The target is the type I restriction and modification enzyme subunit R-like protein from Schleiferia thermophila.

Target sequence: MAFFVQDGLSLFDFSFSLLLHSFTFTLMKPDLTKFPVLNFYPLPESAVLTKNGANYIYDIIRKKWLPLTPEEWVRQHLIFELLQKGYPPQTISVEKSFKVYNTEKRFDAAVFGRNGILILFECKKAGDVISDRVLQQAIRYNLALRSSYIGLTNGFDHYIYRCNQQQYTLESCQIPDFVTLNQTR

Starting minibinder sequence: MLLIVKLKSGKIKVFEFKNANVTFTDPIYDPNKKILPFKDTKSGITYYVKLPKDAEIEKIDVVKDEE

Backbone model:
Amino acid sequence: MAFFVQDGLSLFDFSFSLLLHSFTFTLMKPDLTKFPVLNFYPLPESAVLTKNGANYIYDIIRKKWLPLTPEEWVRQHLIFELLQKGYPPQTISVEKSFKVYNTEKRFDAAVFGRNGILILFECKKAGDVISDRVLQQAIRYNLALRSSYIGLTNGFDHYIYRCNQQQYTLESCQIPDFVTLNQTR
Amino acid sequence: MLLIVKLKSGKIKVFEFKNANVTFTDPIYDPNKKILPFKDTKSGITYYVKLPKDAEIEKIDVVKDEE
Repeated sequence: MAFFVQDGLSLFDFSFSLLLHSFTFTLMKPDLTKFPVLNFYPLPESAVLTKNGANYIYDIIRKKWLPLTPEEWVRQHLIFELLQKGYPPQTISVEKSFKVYNTEKRFDAAVFGRNGILILFECKKAGDVISDRVLQQAIRYNLALRSSYIGLTNGFDHYIYRCNQQQYTLESCQIPDFVTLNQTR
Repeated sequence: MLLIVKLKSGKIKVFEFKNANVTFTDPIYDPNKKILPFKDTKSGITYYVKLPKDAEIEKIDVVKDEE
């Protein structure tokens, strides 16, 4: 009768097999909740590599491989979108810090023109809500930095504003093509 | 101190009050005139911010200076 409860070993194997199957199934599936298809021009397959069980993503601007994170996934897609819109790599700065209001504020990306900052970008990971506080702080910093555009994105939703510094207004728009932006200086 | 007015059109208007502590003073708001009163608690002066006649307010936010 202990041998039929040692079918407890079979029950253990069944429970362990179910646990391993669930664990294996989870580990073998692509993590589409962290690295989903975004509302951006897709990255080439060569932009991501796996080494020793870790994923890396290439930063074209900083010319290095970075650990792949949900926020880096969004940031690198944004950078690639800018390149597809004709922005020269030398106009793009990644994780750019500015001294403003007696503090340092880091933006996820910045685009520079001849006469200063053209666009300031904040990225959130996919699935995060772009809160009103994120927009309010971007507006506050931009009063000092005077970028022509502010962009906020979580990879699915893009909130782009053209800023009028004389009238203190922002108007919703899309990311401009570089040719269009370069002609309106 | 900033006053951020989001309109239903998606346009945002930003008003800056330097060296002031401004609060929204209801109830003199006239929706037909689109005039928003704001009282500076330091000076006691009421400022009137005029919006376009076709503006519909979605949200008003006050962003205070920390120091």

All structures and outcomes here are predictions from a modeled interface, and none has been measured.

Round 1 makes the replacements L2F/K11Q. The binder's Leu2, on strand 1, rests against the target's Arg140 and Leu143, while Lys11, on strand 2, forms a salt bridge with the target's Glu171. The variant ranks worse, so the starting design remains the incumbent, the best so far. No reliable bound arrangement emerges, leaving it unclear whether the bulky ring or the lost charge is responsible.

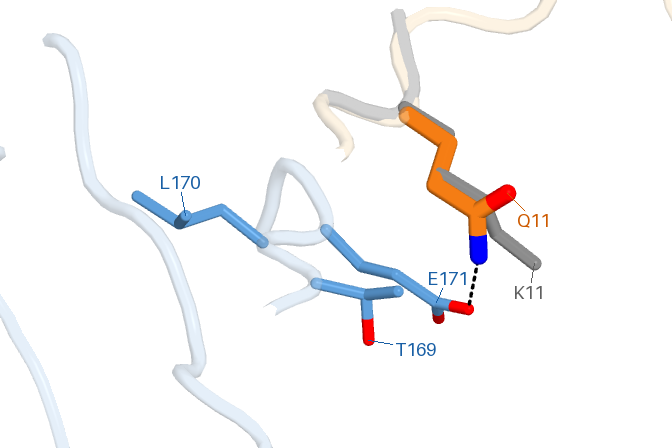
K11Q beside the target's Thr169, Leu170 and Glu171, with the old side chain gray, the new one orange and target residues blue. Dashes in these pictures mark polar contacts in a single prediction; the text goes by what most predictions agree on, which may be fewer bonds.

Round 2 tries L2I/L36I/Y48K, changing Leu2 again along with two strand residues that make no lasting target contact. This design comes out ahead in the prediction and becomes the incumbent. Ile2 keeps leucine's partners, and the binder's Glu16 now meets the target's Leu143. Isoleucine's branched side chain may favor the strand, though the other replacements could contribute.

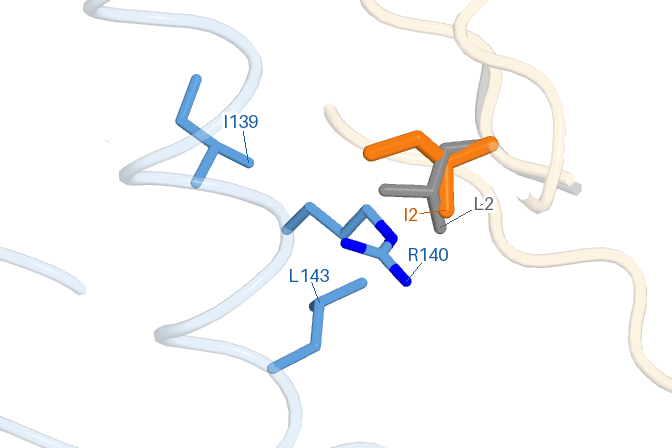
L2I near the target's Ile139, Arg140 and Leu143.

In round 3, K6H/K11I alters Lys6, which has no steady partner, and Lys11, which lies against the target's Thr169 and pairs with Glu171. The result ranks better and is carried forward. His6 grazes the target's Leu135, and Ile11 retains only Thr169. The salt bridge thus appears dispensable, perhaps offset by another residue suited to a strand.

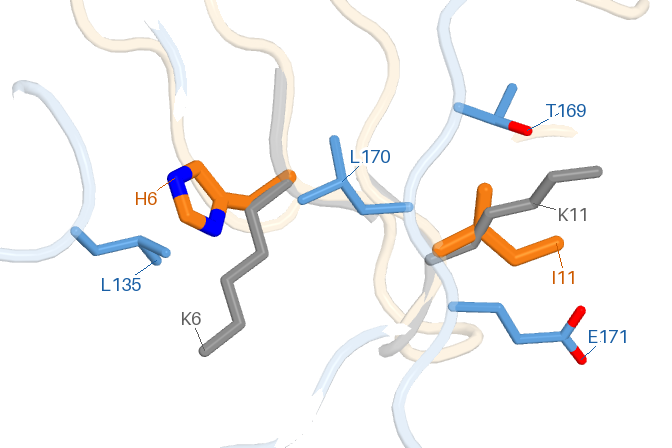
K11I and K6H with the target's Leu135, Thr169, Leu170 and Glu171.

Round 4 introduces E16D/N21S/I57V. Of the old residues, only Glu16 touches the target, at Leu143; the others sit in loops. Ahead in the prediction, this variant takes over as incumbent. Asp16 still meets Leu143, while the binder's Lys13 loses its hold on the target's Gln167 and Thr169. These contacts do not explain the gain.

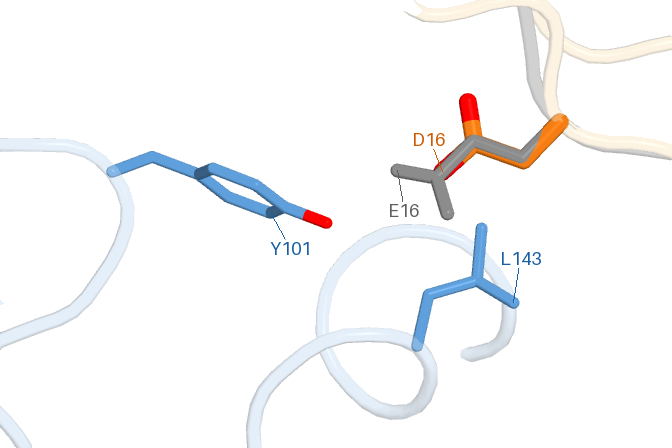
E16D near the target's Tyr101 and Leu143.

Round 5 tests I12T/K59L. The binder's Ile12 leans on the target's Tyr161 and shares a backbone hydrogen bond with Leu170; Lys59, on strand 5, forms a salt bridge with the target's Asp132. The pair ranks far worse. Thr12 keeps the backbone bond and touches Leu170 but leaves Tyr161, and Leu59 finds no partner. Lost hydrophobic cover and lost charge pairing are both plausible costs.

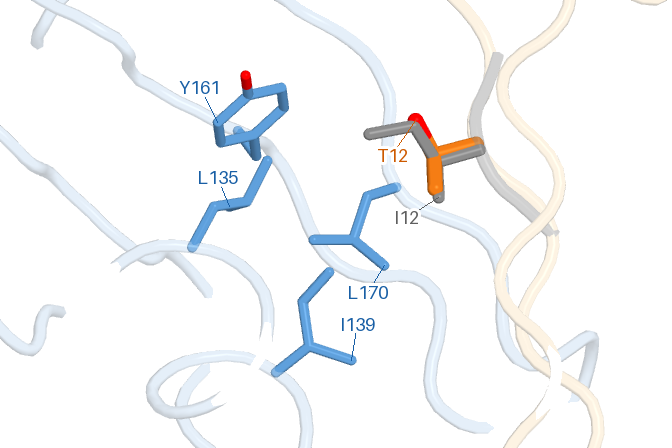
I12T among the target's Leu135, Ile139, Tyr161 and Leu170.

Round 6 combines I4G/V63Q/E67I. Ile4 lies against the target's helix at Gln136 and Ile139, Val63 meets Gln136, and Glu67 brushes Arg133. The design comes out far behind. Gly4 and Ile67 make no steady contact, and although Gln63 hydrogen bonds to the backbone of Gln136, the binder's Asp61 loses its bond to that residue. Glycine probably leaves a gap and loosens strand 1.

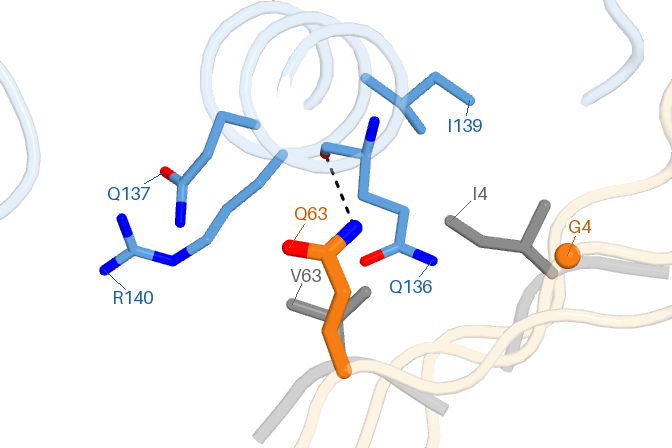
V63Q and I4G beside the target's Gln136, Gln137, Ile139 and Arg140.

With I2E/I4F/I12M, round 7 changes the isoleucines facing the target's Arg140 and Leu143, Gln136 and Ile139, and Tyr161, respectively. It ranks far worse than the incumbent. Glu2 gains a salt bridge to Arg140 but gives up Leu143. Phe4 keeps its partners and Met12 adds Ile139, while the binder's Val14 loses Ile139, suggesting that the larger side chains crowd their neighbor.

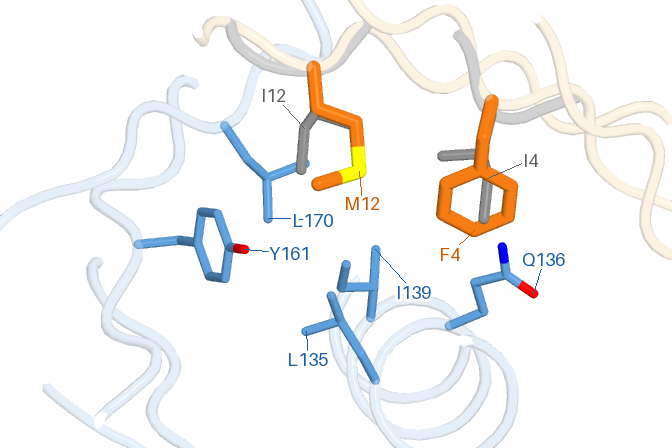
I12M and I4F with the target's Leu135, Gln136, Ile139, Tyr161 and Leu170.

Round 8 applies I12M/D61L, replacing Ile12, next to the target's Tyr161, and Asp61, which hydrogen bonds to the target's Gln136 despite the like charge of nearby Asp132. The prediction puts it far behind. Met12 spreads onto the target's Leu135, Ile139 and Leu170, and Leu61 touches Asp132 and Gln136 without the hydrogen bond. Broader packing seems unable to offset methionine's flexibility or a greasy residue among polar ones.

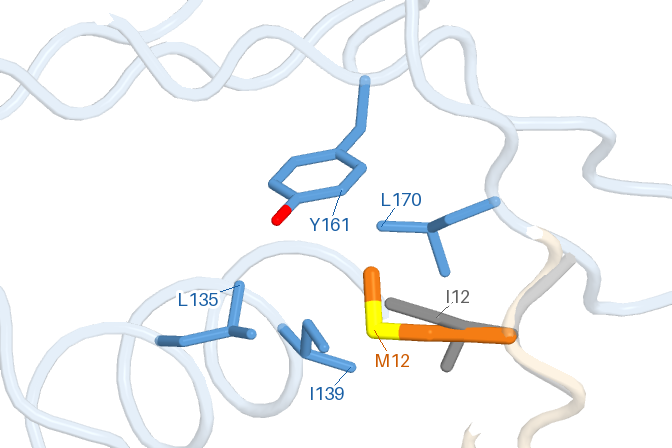
I12M among the target's Leu135, Ile139, Tyr161 and Leu170.

Round 9 makes I2L/I4A, where Ile2 covers the target's Arg140 and Leu143, and Ile4 covers Gln136 and Ile139. This variant ranks worse. Leu2 holds the same partners, but Ala4 only skims Ile139. As with glycine, a small residue probably leaves this patch underfilled, despite new contacts between the binder's tail and the target's Gln137.

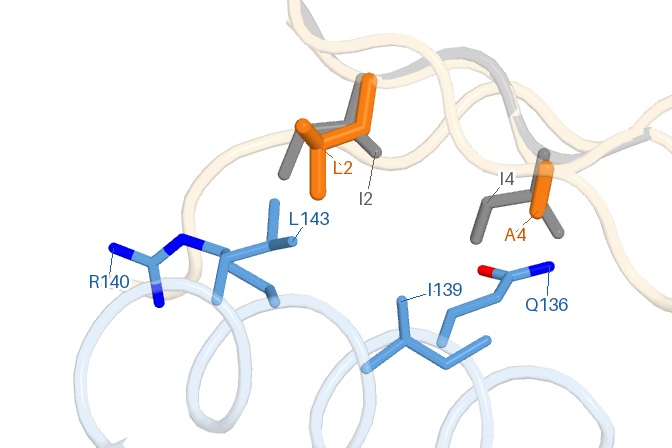
I2L and I4A along the target's Gln136, Ile139, Arg140 and Leu143.

Round 10 brings V14I/D65S. Val14 touches the target's Ile139 and Leu143 and bonds, backbone to backbone, with Tyr168; Asp65 forms a salt bridge with the target's Arg140. The ranking is about level, and the incumbent stays. Ile14 adds packing against the target's Tyr168 and Leu170, while Ser65 loses the bridge. The effects may cancel, or both may be small.

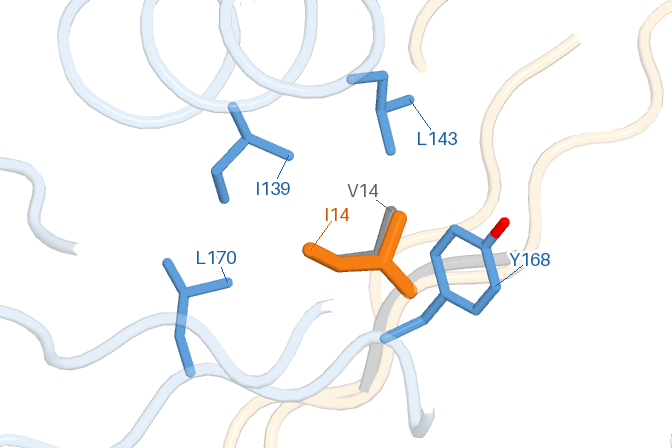
V14I with the target's Ile139, Leu143, Tyr168 and Leu170.

In round 11, K13N/V63Y replaces Lys13, in light contact with the target's Tyr168 and Thr169, and Val63, against Gln136. It comes out behind. Asn13 is just as peripheral, and Tyr63 extends to the target's Gln137 and Arg140. The ring may fit this polar surface poorly, or asparagine may weaken strand 2.

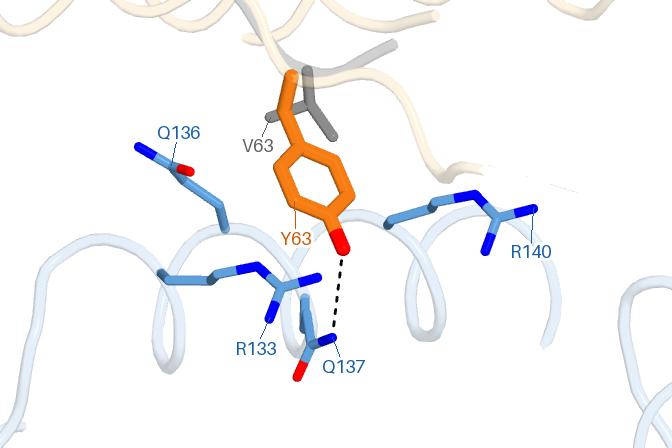
V63Y near the target's Arg133, Gln136, Gln137 and Arg140.

Round 12 tries I2F/I11N/K13W. Ile2 meets the target's Arg140 and Leu143, Ile11 meets Thr169, and Lys13 brushes Tyr168 and Thr169. The combination ranks worse. Phe2 keeps its partners, while Asn11 and Trp13 hydrogen bond to the target's backbone at Ser172 and Gln167, respectively. The new bonds bring no net benefit, and the binder's Asp61 no longer packs against Gln136, hinting at a disturbed fit.

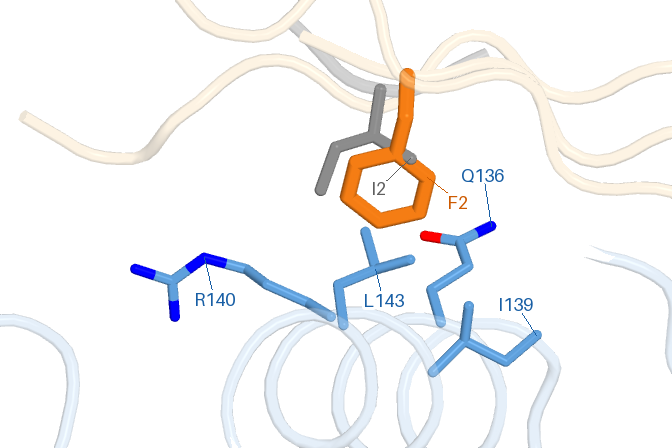
I2F beside the target's Gln136, Ile139, Arg140 and Leu143.

Round 13, I2A/N19D/K39I, changes Ile2, on the target's Arg140 and Leu143, plus two residues without steady target contacts. It falls behind in the prediction. Ala2 scarcely reaches Leu143, and Asp19 and Ile39 gain no partners, so lost packing at position 2 is the likeliest cause.

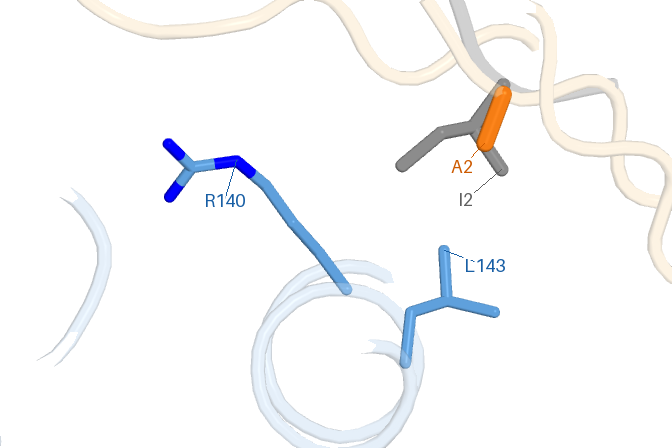
I2A with the target's Arg140 and Leu143.

Round 14 applies I2R/D61N/V63I to the same Ile2 and to Asp61 and Val63, both against the target's Gln136. The design ranks far worse. Arg2 hydrogen bonds to the target's Tyr101 but brings positive charge close to Arg140, and the binder's Asp16 loses Leu143. Since Asn61 retains its hydrogen bond and Ile63 adds contact with Arg140, repulsion is a reasonable suspect.

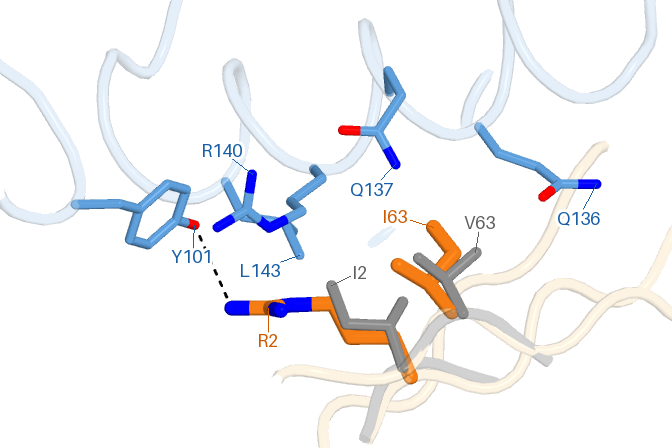
I2R and V63I with the target's Tyr101, Gln136, Gln137, Arg140 and Leu143.

Round 15 tests I12V/D61L/V63T, altering Ile12 at the target's Tyr161 and both of those partners of Gln136. This one comes out far behind. Val12 touches Tyr161 and Leu170, and Thr63 stays on Gln136, but Leu61 again cannot form the hydrogen bond. That loss may matter, although round 14 suggests that keeping the bond is no guarantee.

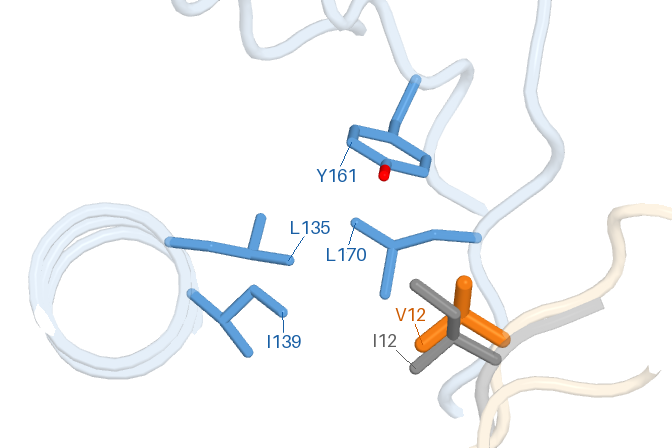
I12V among the target's Leu135, Ile139, Tyr161 and Leu170.

Round 16 restores two starting residues with D16E/K48Y. Asp16 touches the target's Leu143, and Lys48 has no steady partner. The reversal ranks worse. Glu16 also touches Leu143 and Tyr48 stays free, so at least one of the earlier replacements appears useful for reasons the contacts do not reveal.

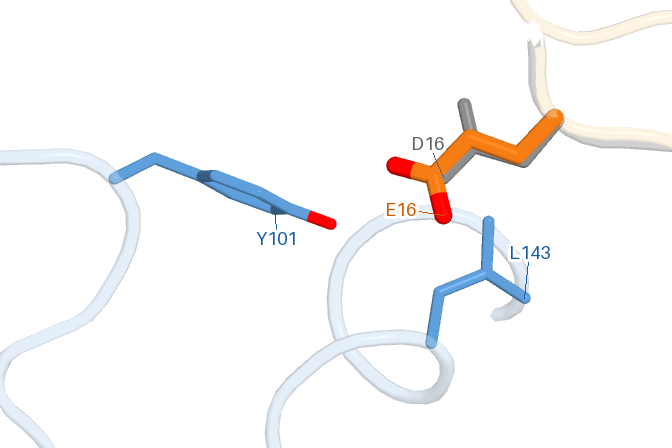
D16E near the target's Tyr101 and Leu143.

Round 17 makes V22N/V49G, in a loop and in strand 4, where neither valine has a lasting target contact. The variant comes out far ahead in the prediction and becomes the incumbent. Neither new residue engages the target, but the binder's Lys13 regains its hydrogen bond to the backbone of the target's Gln167, and Glu66 settles against Arg140. An indirect adjustment of the fold is possible, though that bond also appeared in variants that ranked worse.

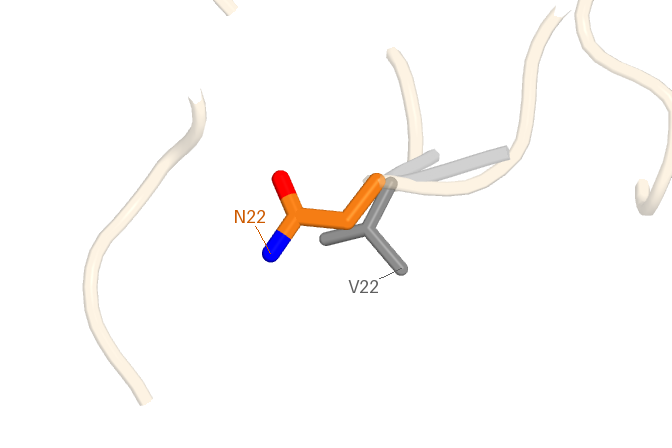
V22N, with no target residue near enough to be drawn.

This design is the best overall, carrying the replacements from rounds 2, 3, 4 and 17, and it ranks far better than the start with a confidently predicted interface.

Final sequence: MILIVHLKSGIIKVFDFKNASNTFTDPIYDPNKKIIPFKDTKSGITYKGKLPKDAEVEKIDVVKDEE

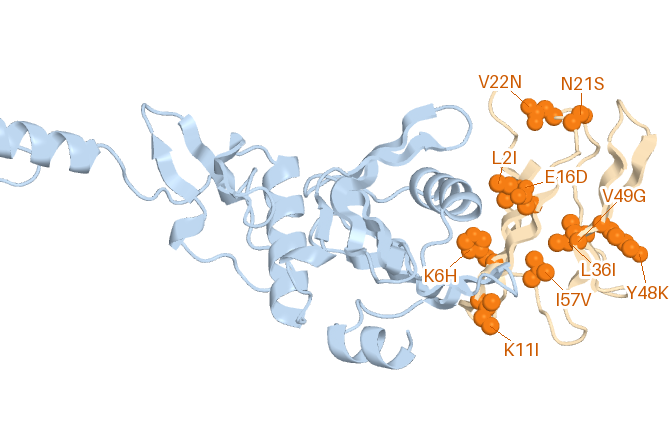
The final complex, with the target pale blue, the binder pale orange and side chains that differ from the start as orange spheres.

The predictions favor a binder that pairs its strand 2 with the target's Tyr168 and Leu170 through backbone bonds from positions 14 and 12, while covering the target's Ile139, Leu143 and Tyr161 with medium-sized, branched hydrophobic residues. That means isoleucine at binder positions 2, 4 and 12, and valine or possibly isoleucine at 14. Ile11 and Asp16 suit the edges. On strand 5, the favored set is Lys59 opposite the target's Asp132, with Asp61 and a compact Val63 against Gln136.

Because replacements always came in groups, the cautions are inferences. The predictions disfavor charge or a tiny side chain at position 2, aromatic rings at 2, 4 or 63, shrinking position 4, and departing from Ile12 or Asp61. Added contacts alone are a poor guide here, and positions away from the interface deserve attention, since the large predicted gain came from changing residues with no steady hold on the target.